Client: The site I'm interested in has a phenylalanine on a loop, flanked by glycines. It belongs to an archaeal NADPH-dependent FMN reductase-like domain-containing protein, and I have a 68-residue minibinder for it.

The target sequence is MHFLLLIGSTRDGRKTVHAAEFLEEKLKEAGHQPEIFDLKEKEIPFLNNRTYSDEGEAPENAKLLSEKIRETDCLVIITPEYNHSIPGVLKNALDHLYPEYDNKPFSYITTSAGGFGGVRGLSHLHDITLAVNGKPGPNLPISGIRDVFSADGELQDESYRSRVEDYIKDVEEHVEELN

The starting binder is MSDRRARRLRRERANLEEFLEDIVDELRHGNNGITEEEIRRMARALTRNPALVDEFFERAVEELRRYR

Folding the sequences together gives this model.
């Protein structure tokens, strides 16, 4: 299956990228085709013209995101929690699209530097997913992310190896049940 | 089917256990600002199984009482 891994953080020193790269590695090992869409690299300007609007031309990276979401079997949102919610850059990217989400399987990895693993932001993602008629799936919360991955992105907390493997199997099942 | 349900429950229980550990850790550091309403809301984000939410909530409230 194809998995689009949308990284929702663009700050320097972001640790969420390590969770995304580890998931990508494990998805490849499981025989899937993961693809990272990194908003730090594929910048999307503040919303002006939506991809489904004829009021003007949508930004190139919003059109690229539209194509990737239409083609993927599952959208995986990988994001830290900012101020009890999702990052503004992620919300902006999501807001450029709408019909692409219809019946799209969603899944999530939410992260935090401290406690609670980004679960407040997850609650907002569930509401967003439902509002656009996406199909919310499994989440893996990661608290204390600086202790889970080294600065070089190596897994330091081995308990997450099996948790990520179980997460992948549940995401596979989520996608299969929706087909 | 029952195997898939068992895996989902195991994963959701693991997520809830991590959340409980985070609650206890905050309480041990004197940070008791998390409310019962927030605990229940976040548990509902981690599982759609109402029985798991109730079971977890009872455990979390016991920890809150222990540290107050």
């Amino acid at each position: 299956m194809h998995f689009l891994l949308l990284i929702g953080s663009t700050r320097d020193g972001r640790k969420t990228v390590h969770a995304a790269e580890f998931l990508e590695e494990k998805l490849k090992e499981a025989g899937h085709q993961p693809e990272i869409f990194d908003l730090k690299e594929k910048e999307i300007p503040f919303l002006n013209n939506r991809t489904y609007s004829d009021e003007g031309e949508a930004p190139e990276n919003a059109k690229l995101l539209s194509e990737k979401i239409r083609e993927t079997d599952c959208l995986v949102i990988i994001t830290p929690e900012y101020n009890h919610s999702i990052p503004g850059v992620l919300k902006n990217a999501l807001d450029h699209l709408y019909p692409e989400y219809d019946n799209k399987p969603f899944s999530y990895i939410t992260t935090s530097a401290g406690g609670f693993g980004g679960v407040r932001g997850l609650s907002h993602l569930h509401d967003i997913t439902l509002a656009v008629n996406g199909k919310p799936g499994p989440n893996l919360p990661i608290s204390g992310i600086r202790d889970v991955f080294s600065a070089d992105g190596e897994l330091q907390d081995e308990s997450y190896r099996s948790r990520v493997e179980d997460y992948i199997k549940d995401v596979e099942e989520h996608v299969e049940e929706l087909n | 089917m029952s195997d898939r349900r068992a895996r989902r429950l195991r994963r959701e229980r693991a997520n809830l256990e991590e959340f409980l550990e985070d609650i206890v850790d905050e309480l041990r550091h004197g940070n008791n600002g998390i409310t019962e309403e927030e605990i229940r809301r976040m548990a509902r984000a981690l599982t759609r199984n109402p029985a798991l939410v109730d079971e977890f909530f009872e455990r979390a409230v016991e920890e809150l009482r222990r540290y107050r």

Consultant: That is the target's F116. All structures and binding effects here come from computation, not laboratory measurement. The binder's first helix runs from the target's acidic D166, D170 and E173, past N139 and P141, to F116. Its second helix lies against V119, R120 and S123. Residues numbered above 68 are always the target's. Each variant is compared with the current lead, initially your starting design.

Client: What happens with R8->F, L46->N and R48->K together?

Consultant: The combination is predicted to be tolerated, without displacing the lead. In helix 1, F8 gives up salt bridges to E173 and E177 and only grazes D170. In helix 2, N46 trades packing on V119 and P141 for a hydrogen bond to N139. Loop residue 48 loses its faint touch on P136. R7's packing on D170 and the E38 bridge to R120 also go, so the contacts don't readily explain the even result.

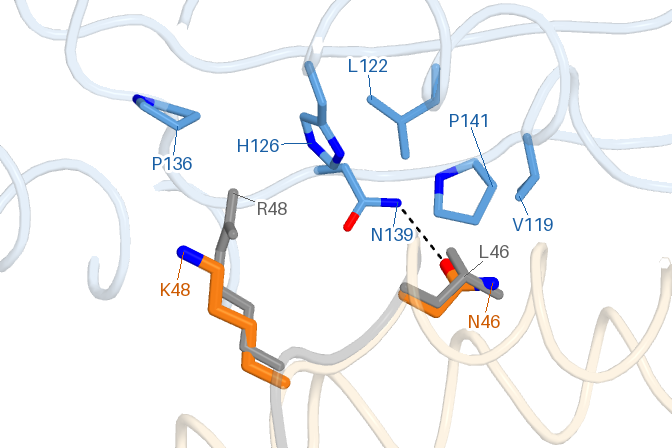
L46->N and R48->K near V119, P136, N139 and P141, with old side chains gray, new ones orange and target residues blue. The close-ups each come from a single predicted structure, whose polar contacts are dashed; the text goes by what most predictions agree on, which may be fewer bonds.

Client: And E18->H, in helix 1?

Consultant: Predicted affinity is about unchanged, and the lead stays. Glutamate hydrogen-bonds to S143 and Y160 and forms a salt bridge with R163. Histidine instead packs against R163 and hydrogen-bonds to it, while R4 and R7 lose some contacts. A negative charge seems optional here.

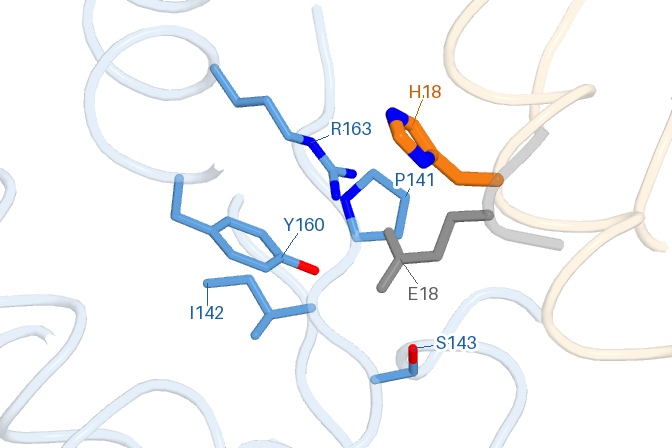
E18->H beside the target's S143, Y160 and R163.

Client: How about R7->Q, R8->E and R41->L?

Consultant: They are predicted to be severely damaging, with no reliable bound structure. In the lead, R7 bridges to D170 and E173, R8 bridges to E173 and E177, and R41 in helix 2 has no stable partner. Removing positive charges and adding a negative one beside an acidic helix is a plausible cause, though no substitution is isolated.

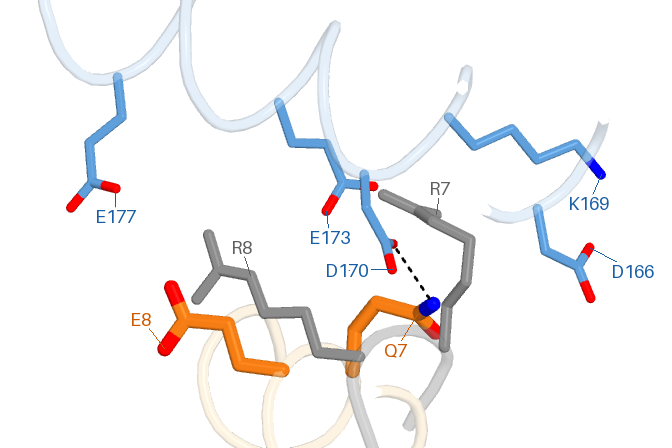
R7->Q and R8->E facing the target's D170, E173 and E177.

Client: What does R11->K do?

Consultant: It is predicted to weaken binding drastically. R11, in helix 1, packs on P138, Y167 and D170, bridges to D170 and hydrogen-bonds to the N139 backbone. With lysine, the complex cannot be modelled confidently. The charge is the same, so the site probably relies on arginine's flat guanidinium group, which can donate hydrogen bonds in several directions.

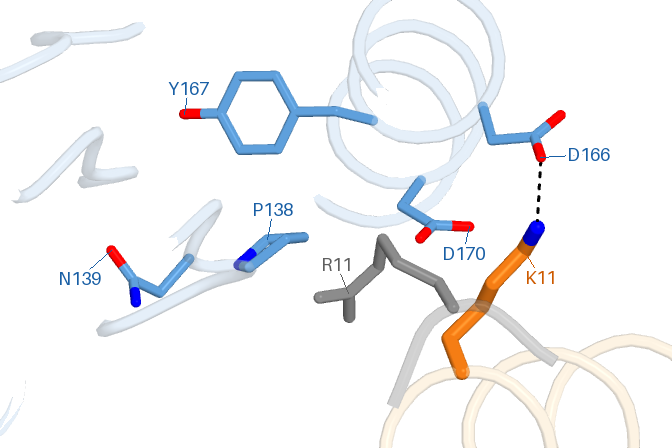
R11->K among the target's P138, N139, Y167 and D170.

Client: What about R11->Q with D22->T?

Consultant: Predicted affinity is far lower, and no dependable placement emerges. Glutamine cannot form R11's salt bridge. Further along helix 1, D22 packs on G115 and F116 and hydrogen-bonds to the F116 backbone and S143, which the shorter threonine might struggle to do. Either substitution, or both, could be responsible.

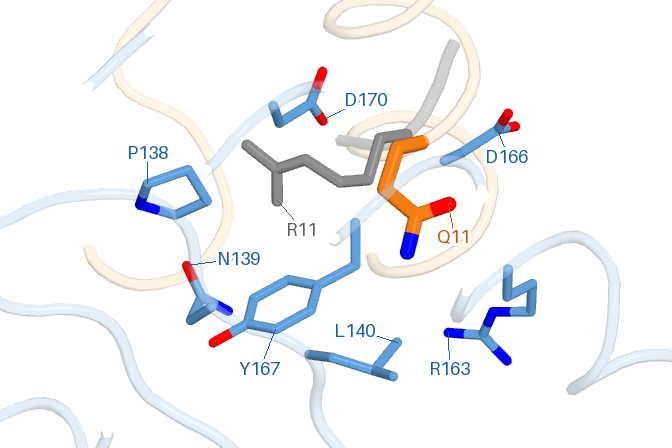
R11->Q near the target's N139, Y167 and D170.

Client: And E38->Q alone?

Consultant: That is computed to be unfavorable. E38, in helix 2, forms a salt bridge with R120, whereas glutamine makes no lasting contact. Since the two side chains are nearly the same size, the charge appears to be what counts.

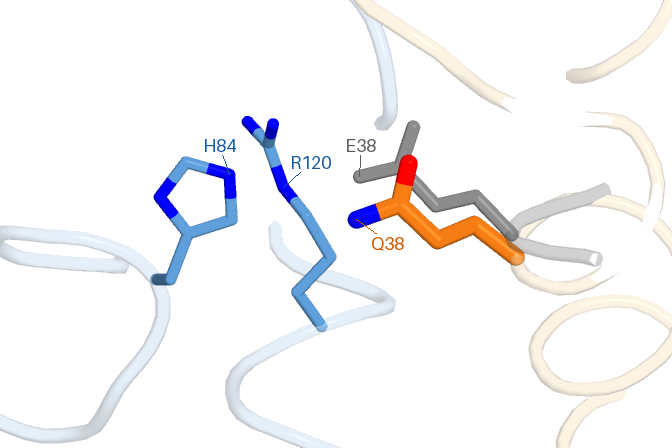
E38->Q with the target's H84 and R120.

Client: What comes of R48->N?

Consultant: It is predicted to strengthen binding, and this variant becomes the current lead. The arginine, in the loop after helix 2, only brushes P136, and asparagine has no steady partner. Elsewhere, the binder's I23 now packs on F116. The effect may be indirect, since the local contacts don't explain it.

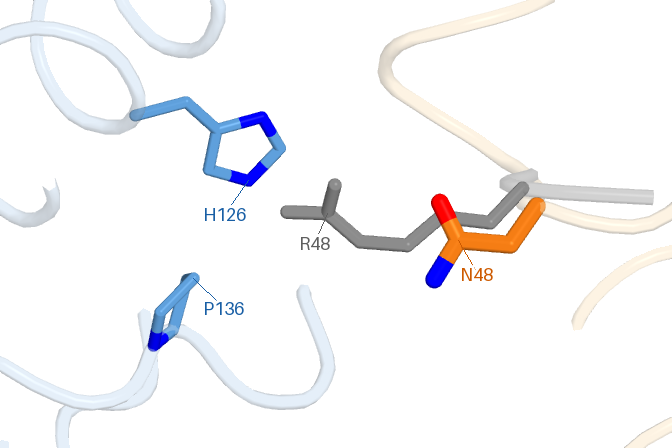
R48->N near the target's H126 and P136.

Client: How do R10->M and N15->P fare?

Consultant: The pair is predicted to be very harmful, leaving no credible complex. Methionine cannot replace R10's salt bridge to D166. N15 packs on P141 and hydrogen-bonds to R163 and the N139 backbone. Proline lacks those bonding groups and could also kink helix 1, though its share of the damage is unknown.

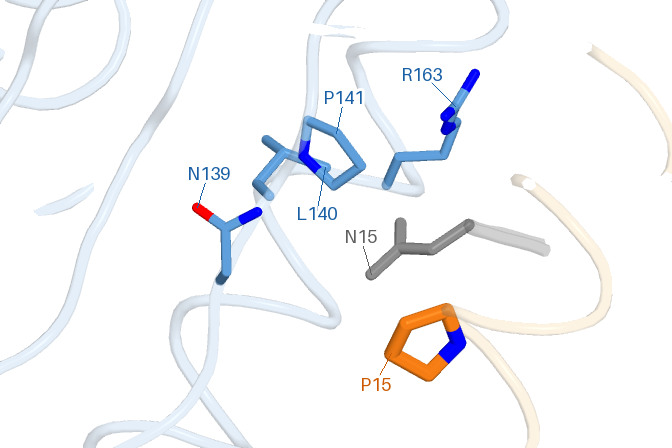
N15->P beside the target's N139, P141 and R163.

Client: What about E18->D with L46->K?

Consultant: Together they are computed to be strongly unfavorable, and the binder's position becomes uncertain. Aspartate keeps E18's charge but has less reach toward S143, Y160 and R163. Lysine puts a charge where L46 packs on the nonpolar V119 and P141, which could be costly. This variant alone can't separate the two.

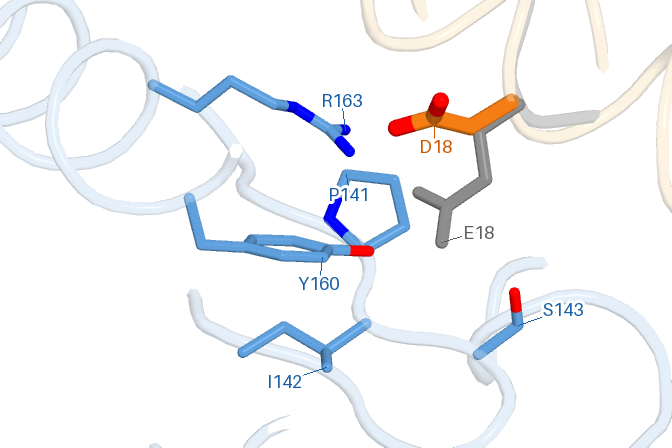
E18->D near the target's S143, Y160 and R163, with the variant laid onto the earlier design's pose.

Client: And R4->S with M42->L?

Consultant: Predicted affinity is higher, so both join the current lead. Near the start of helix 1, R4 packs on E173 and bridges to E176, while serine simply hydrogen-bonds to E173. In helix 2, leucine keeps methionine's packing on V119 and R120. N15 and the A45 backbone also gain hydrogen bonds to N139. The helices may sit more snugly, but neither substitution can be credited alone.

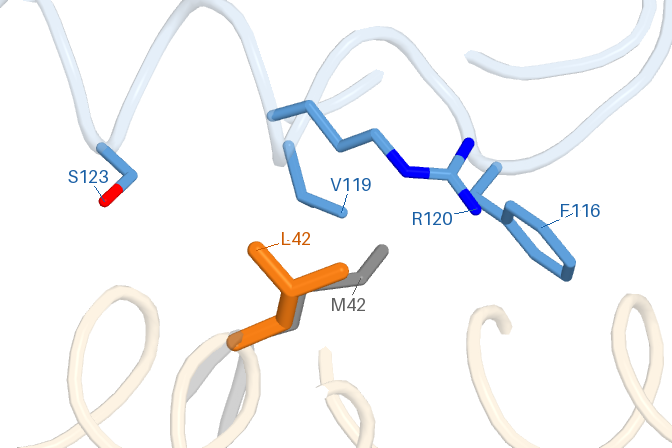
M42->L against the target's V119, R120 and S123.

Client: What is the effect of R7->D?

Consultant: It is predicted to weaken binding sharply, with no trustworthy bound arrangement. R7 lies along D166, K169 and D170 and bridges to D170 and E173. Aspartate would face those acids with a like charge. Repulsion and lost bridges would fit both this result and the earlier variant containing R7->Q.

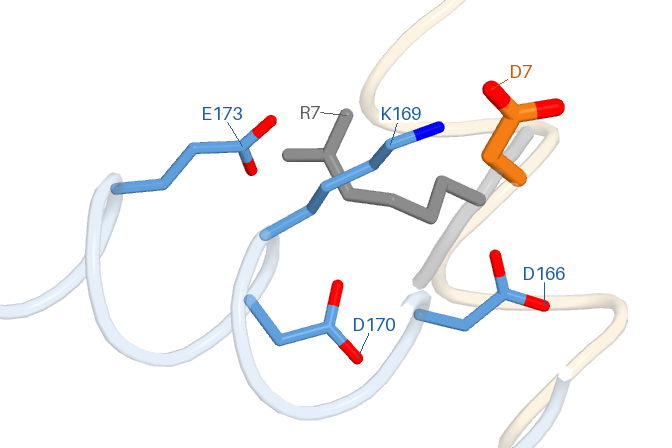
R7->D facing the target's D166, K169, D170 and E173.

Client: And R11->H?

Consultant: This is predicted to be harmful. Histidine retains the hydrogen bond to the N139 backbone and packs on L140 and Y167, but loses the D170 salt bridge and the packing on P138 and D166. R7's packing on D170 and N15's bond to the N139 side chain go too. The ring seems to do only part of arginine's job.

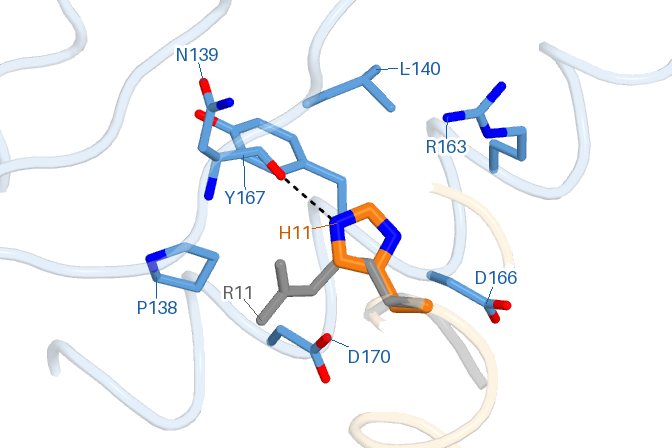
R11->H among the target's P138, N139, L140, Y167 and D170.

Client: What about R68->Q?

Consultant: It is predicted to be harmless, with no gain to carry forward. This is the binder's last residue, and neither side chain engages the target in any sustained way.

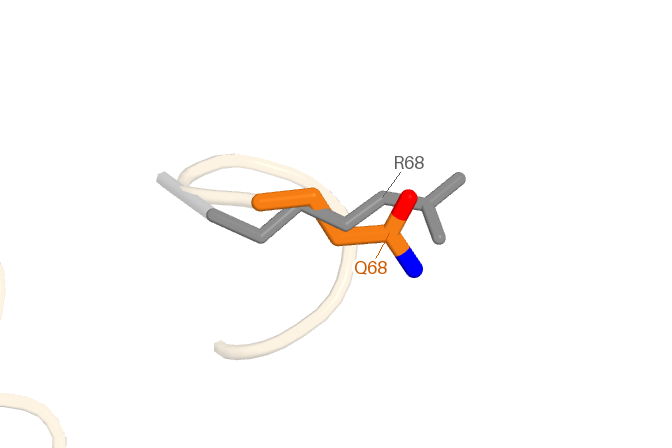
R68->Q, with no target residue close enough to be drawn.

Client: How about R11->Y, F19->Y and E38->Q?

Consultant: Predicted affinity is much lower, and no convincing complex forms in the model. Y11 cannot bridge to D170, nor Q38 to R120, and substitutions at both positions are already computed to be unfavorable alone. Y19 adds a hydroxyl to a helix 1 ring that packs on F116, but its own effect can't be read here.

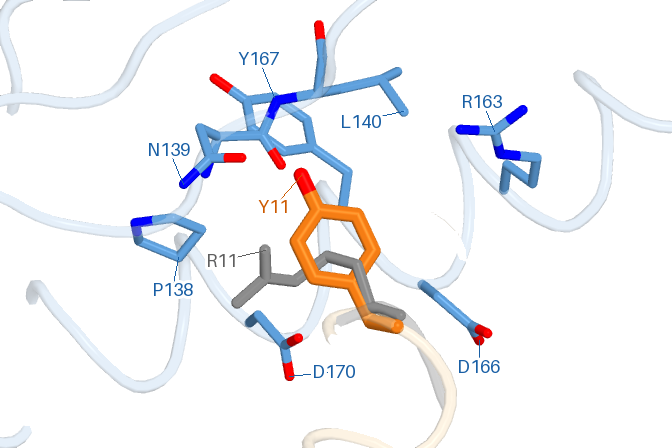
R11->Y near the target's P138, Y167 and D170, with the variant laid onto the earlier design's pose.

Client: What happens with E18->D, A45->V and N48->P?

Consultant: The set is predicted to be advantageous, and it becomes the current lead. D18 lets go of S143 but keeps the Y160 hydrogen bond and the R163 salt bridge. In helix 2, the bulkier V45 adds packing on L122 to alanine's contacts with S123 and N139. P48 stays off the target, like asparagine, and D22 regains a hydrogen bond to the F116 backbone. The credit can't be divided, but D18's acceptance here points to L46->K as the likelier problem in their earlier pairing.

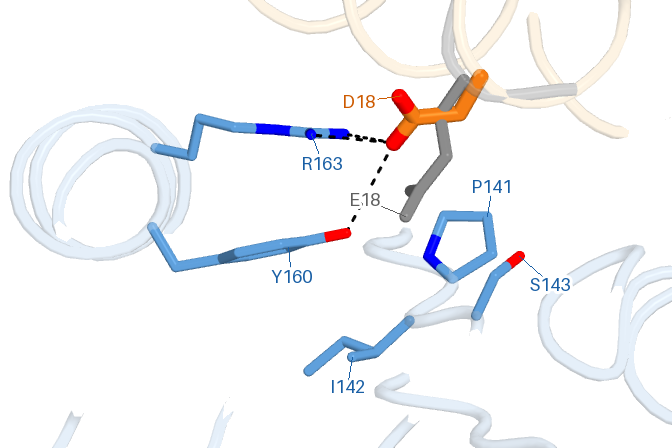
E18->D with the target's S143, Y160 and R163.

Client: And R11->N with D22->E?

Consultant: They are predicted to weaken binding. Of R11's interactions, asparagine manages only a hydrogen bond to D170. The longer E22 still packs on G115 and F116 and bonds to S143, but misses the F116 backbone. A14's packing on R163 and N15's bond to the N139 side chain also disappear. Both substitutions may contribute.

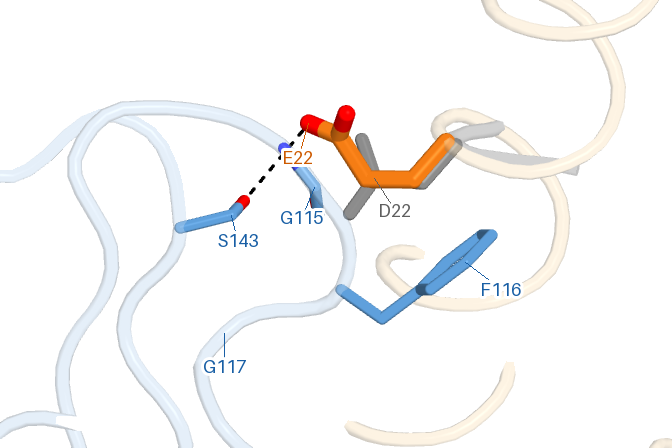
D22->E beside the target's G115, F116 and S143.

Client: What about R11->V, A14->E and D18->M?

Consultant: This helix 1 combination is computed to be unfavorable. V11 only packs on D166. E14 replaces alanine's packing on R163 with a negative charge close to D166. M18 rests on P141, giving up Y160 and R163. R8 and V45 gain some packing, but N15 and V45 lose hydrogen bonds to N139, and L46 leaves P141. The new packing apparently can't compensate for the lost polar contacts.

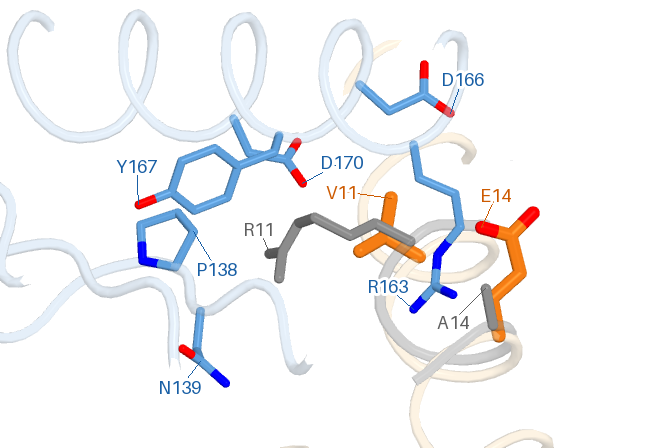
R11->V and A14->E near the target's R163, D166, Y167 and D170.

Client: And E26->A with I39->V?

Consultant: The pair is predicted to be tolerated but no better, so the lead stands. Late in helix 1, alanine packs on F116 as glutamate does, suggesting the charge matters little. Position 39, in helix 2, has no regular target contact either way. The binder's loop residue I34 slips off F116 without evident cost.

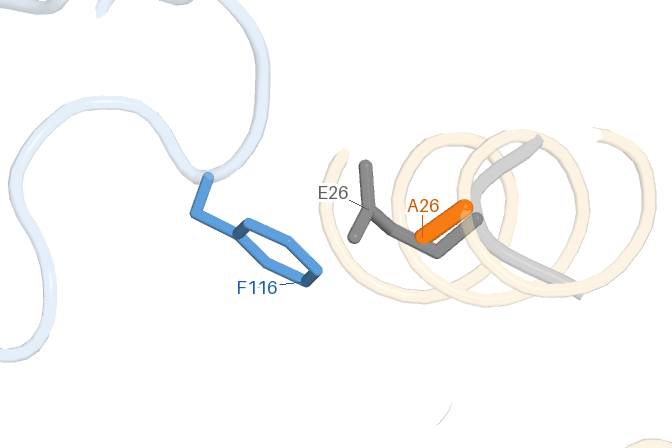
E26->A next to the target's F116.

Client: Which design comes out best overall?

Consultant: The one carrying R4->S, E18->D, M42->L, A45->V and R48->P. Its predicted affinity is far higher than the starting design's, and its interface is modelled with confidence.

Its sequence is MSDSRARRLRRERANLEDFLEDIVDELRHGNNGITEEEIRRLARVLTPNPALVDEFFERAVEELRRYR

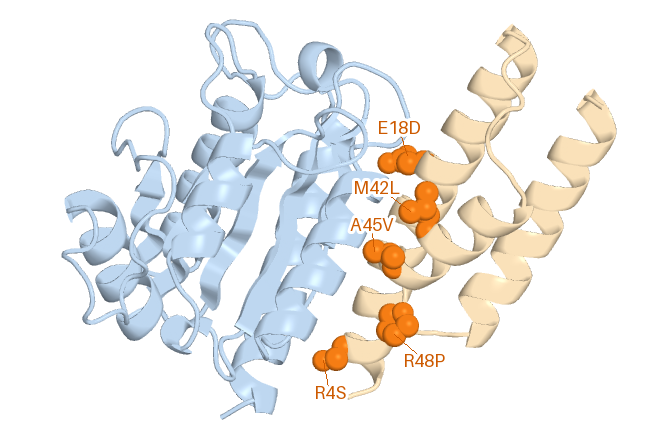
The whole final complex, with the target pale blue, the binder pale orange and side chains that differ from the start as orange spheres.

Client: So what does this target want from a binder?

Consultant: The predictions favor arginines facing its acidic helix. Above all that means R11, which links D170 to the N139 backbone, and also R7, which pairs with D170 and E173. Positions 4 and 8 appear more forgiving. In the middle, they favor N15 hydrogen-bonding to N139 and a partner for R163 at 18, where aspartate, glutamate and histidine all serve.

The best design surrounds F116 with F19, I23, E26 and I34, while D22 binds the target loop's backbone. On helix 2, the predictions favor a negative charge at 38 for R120, and nonpolar side chains at 42, 45 and 46 against V119, L122 and P141, although N46 is tolerated in one combination. Position 48 needs no target contact.

They argue against replacing R11, even with lysine, against an acid at 7, and against neutralizing E38. Less certainly, since these appear only in combinations, they disfavor acids at 8 and 14, proline at 15 and lysine at 46.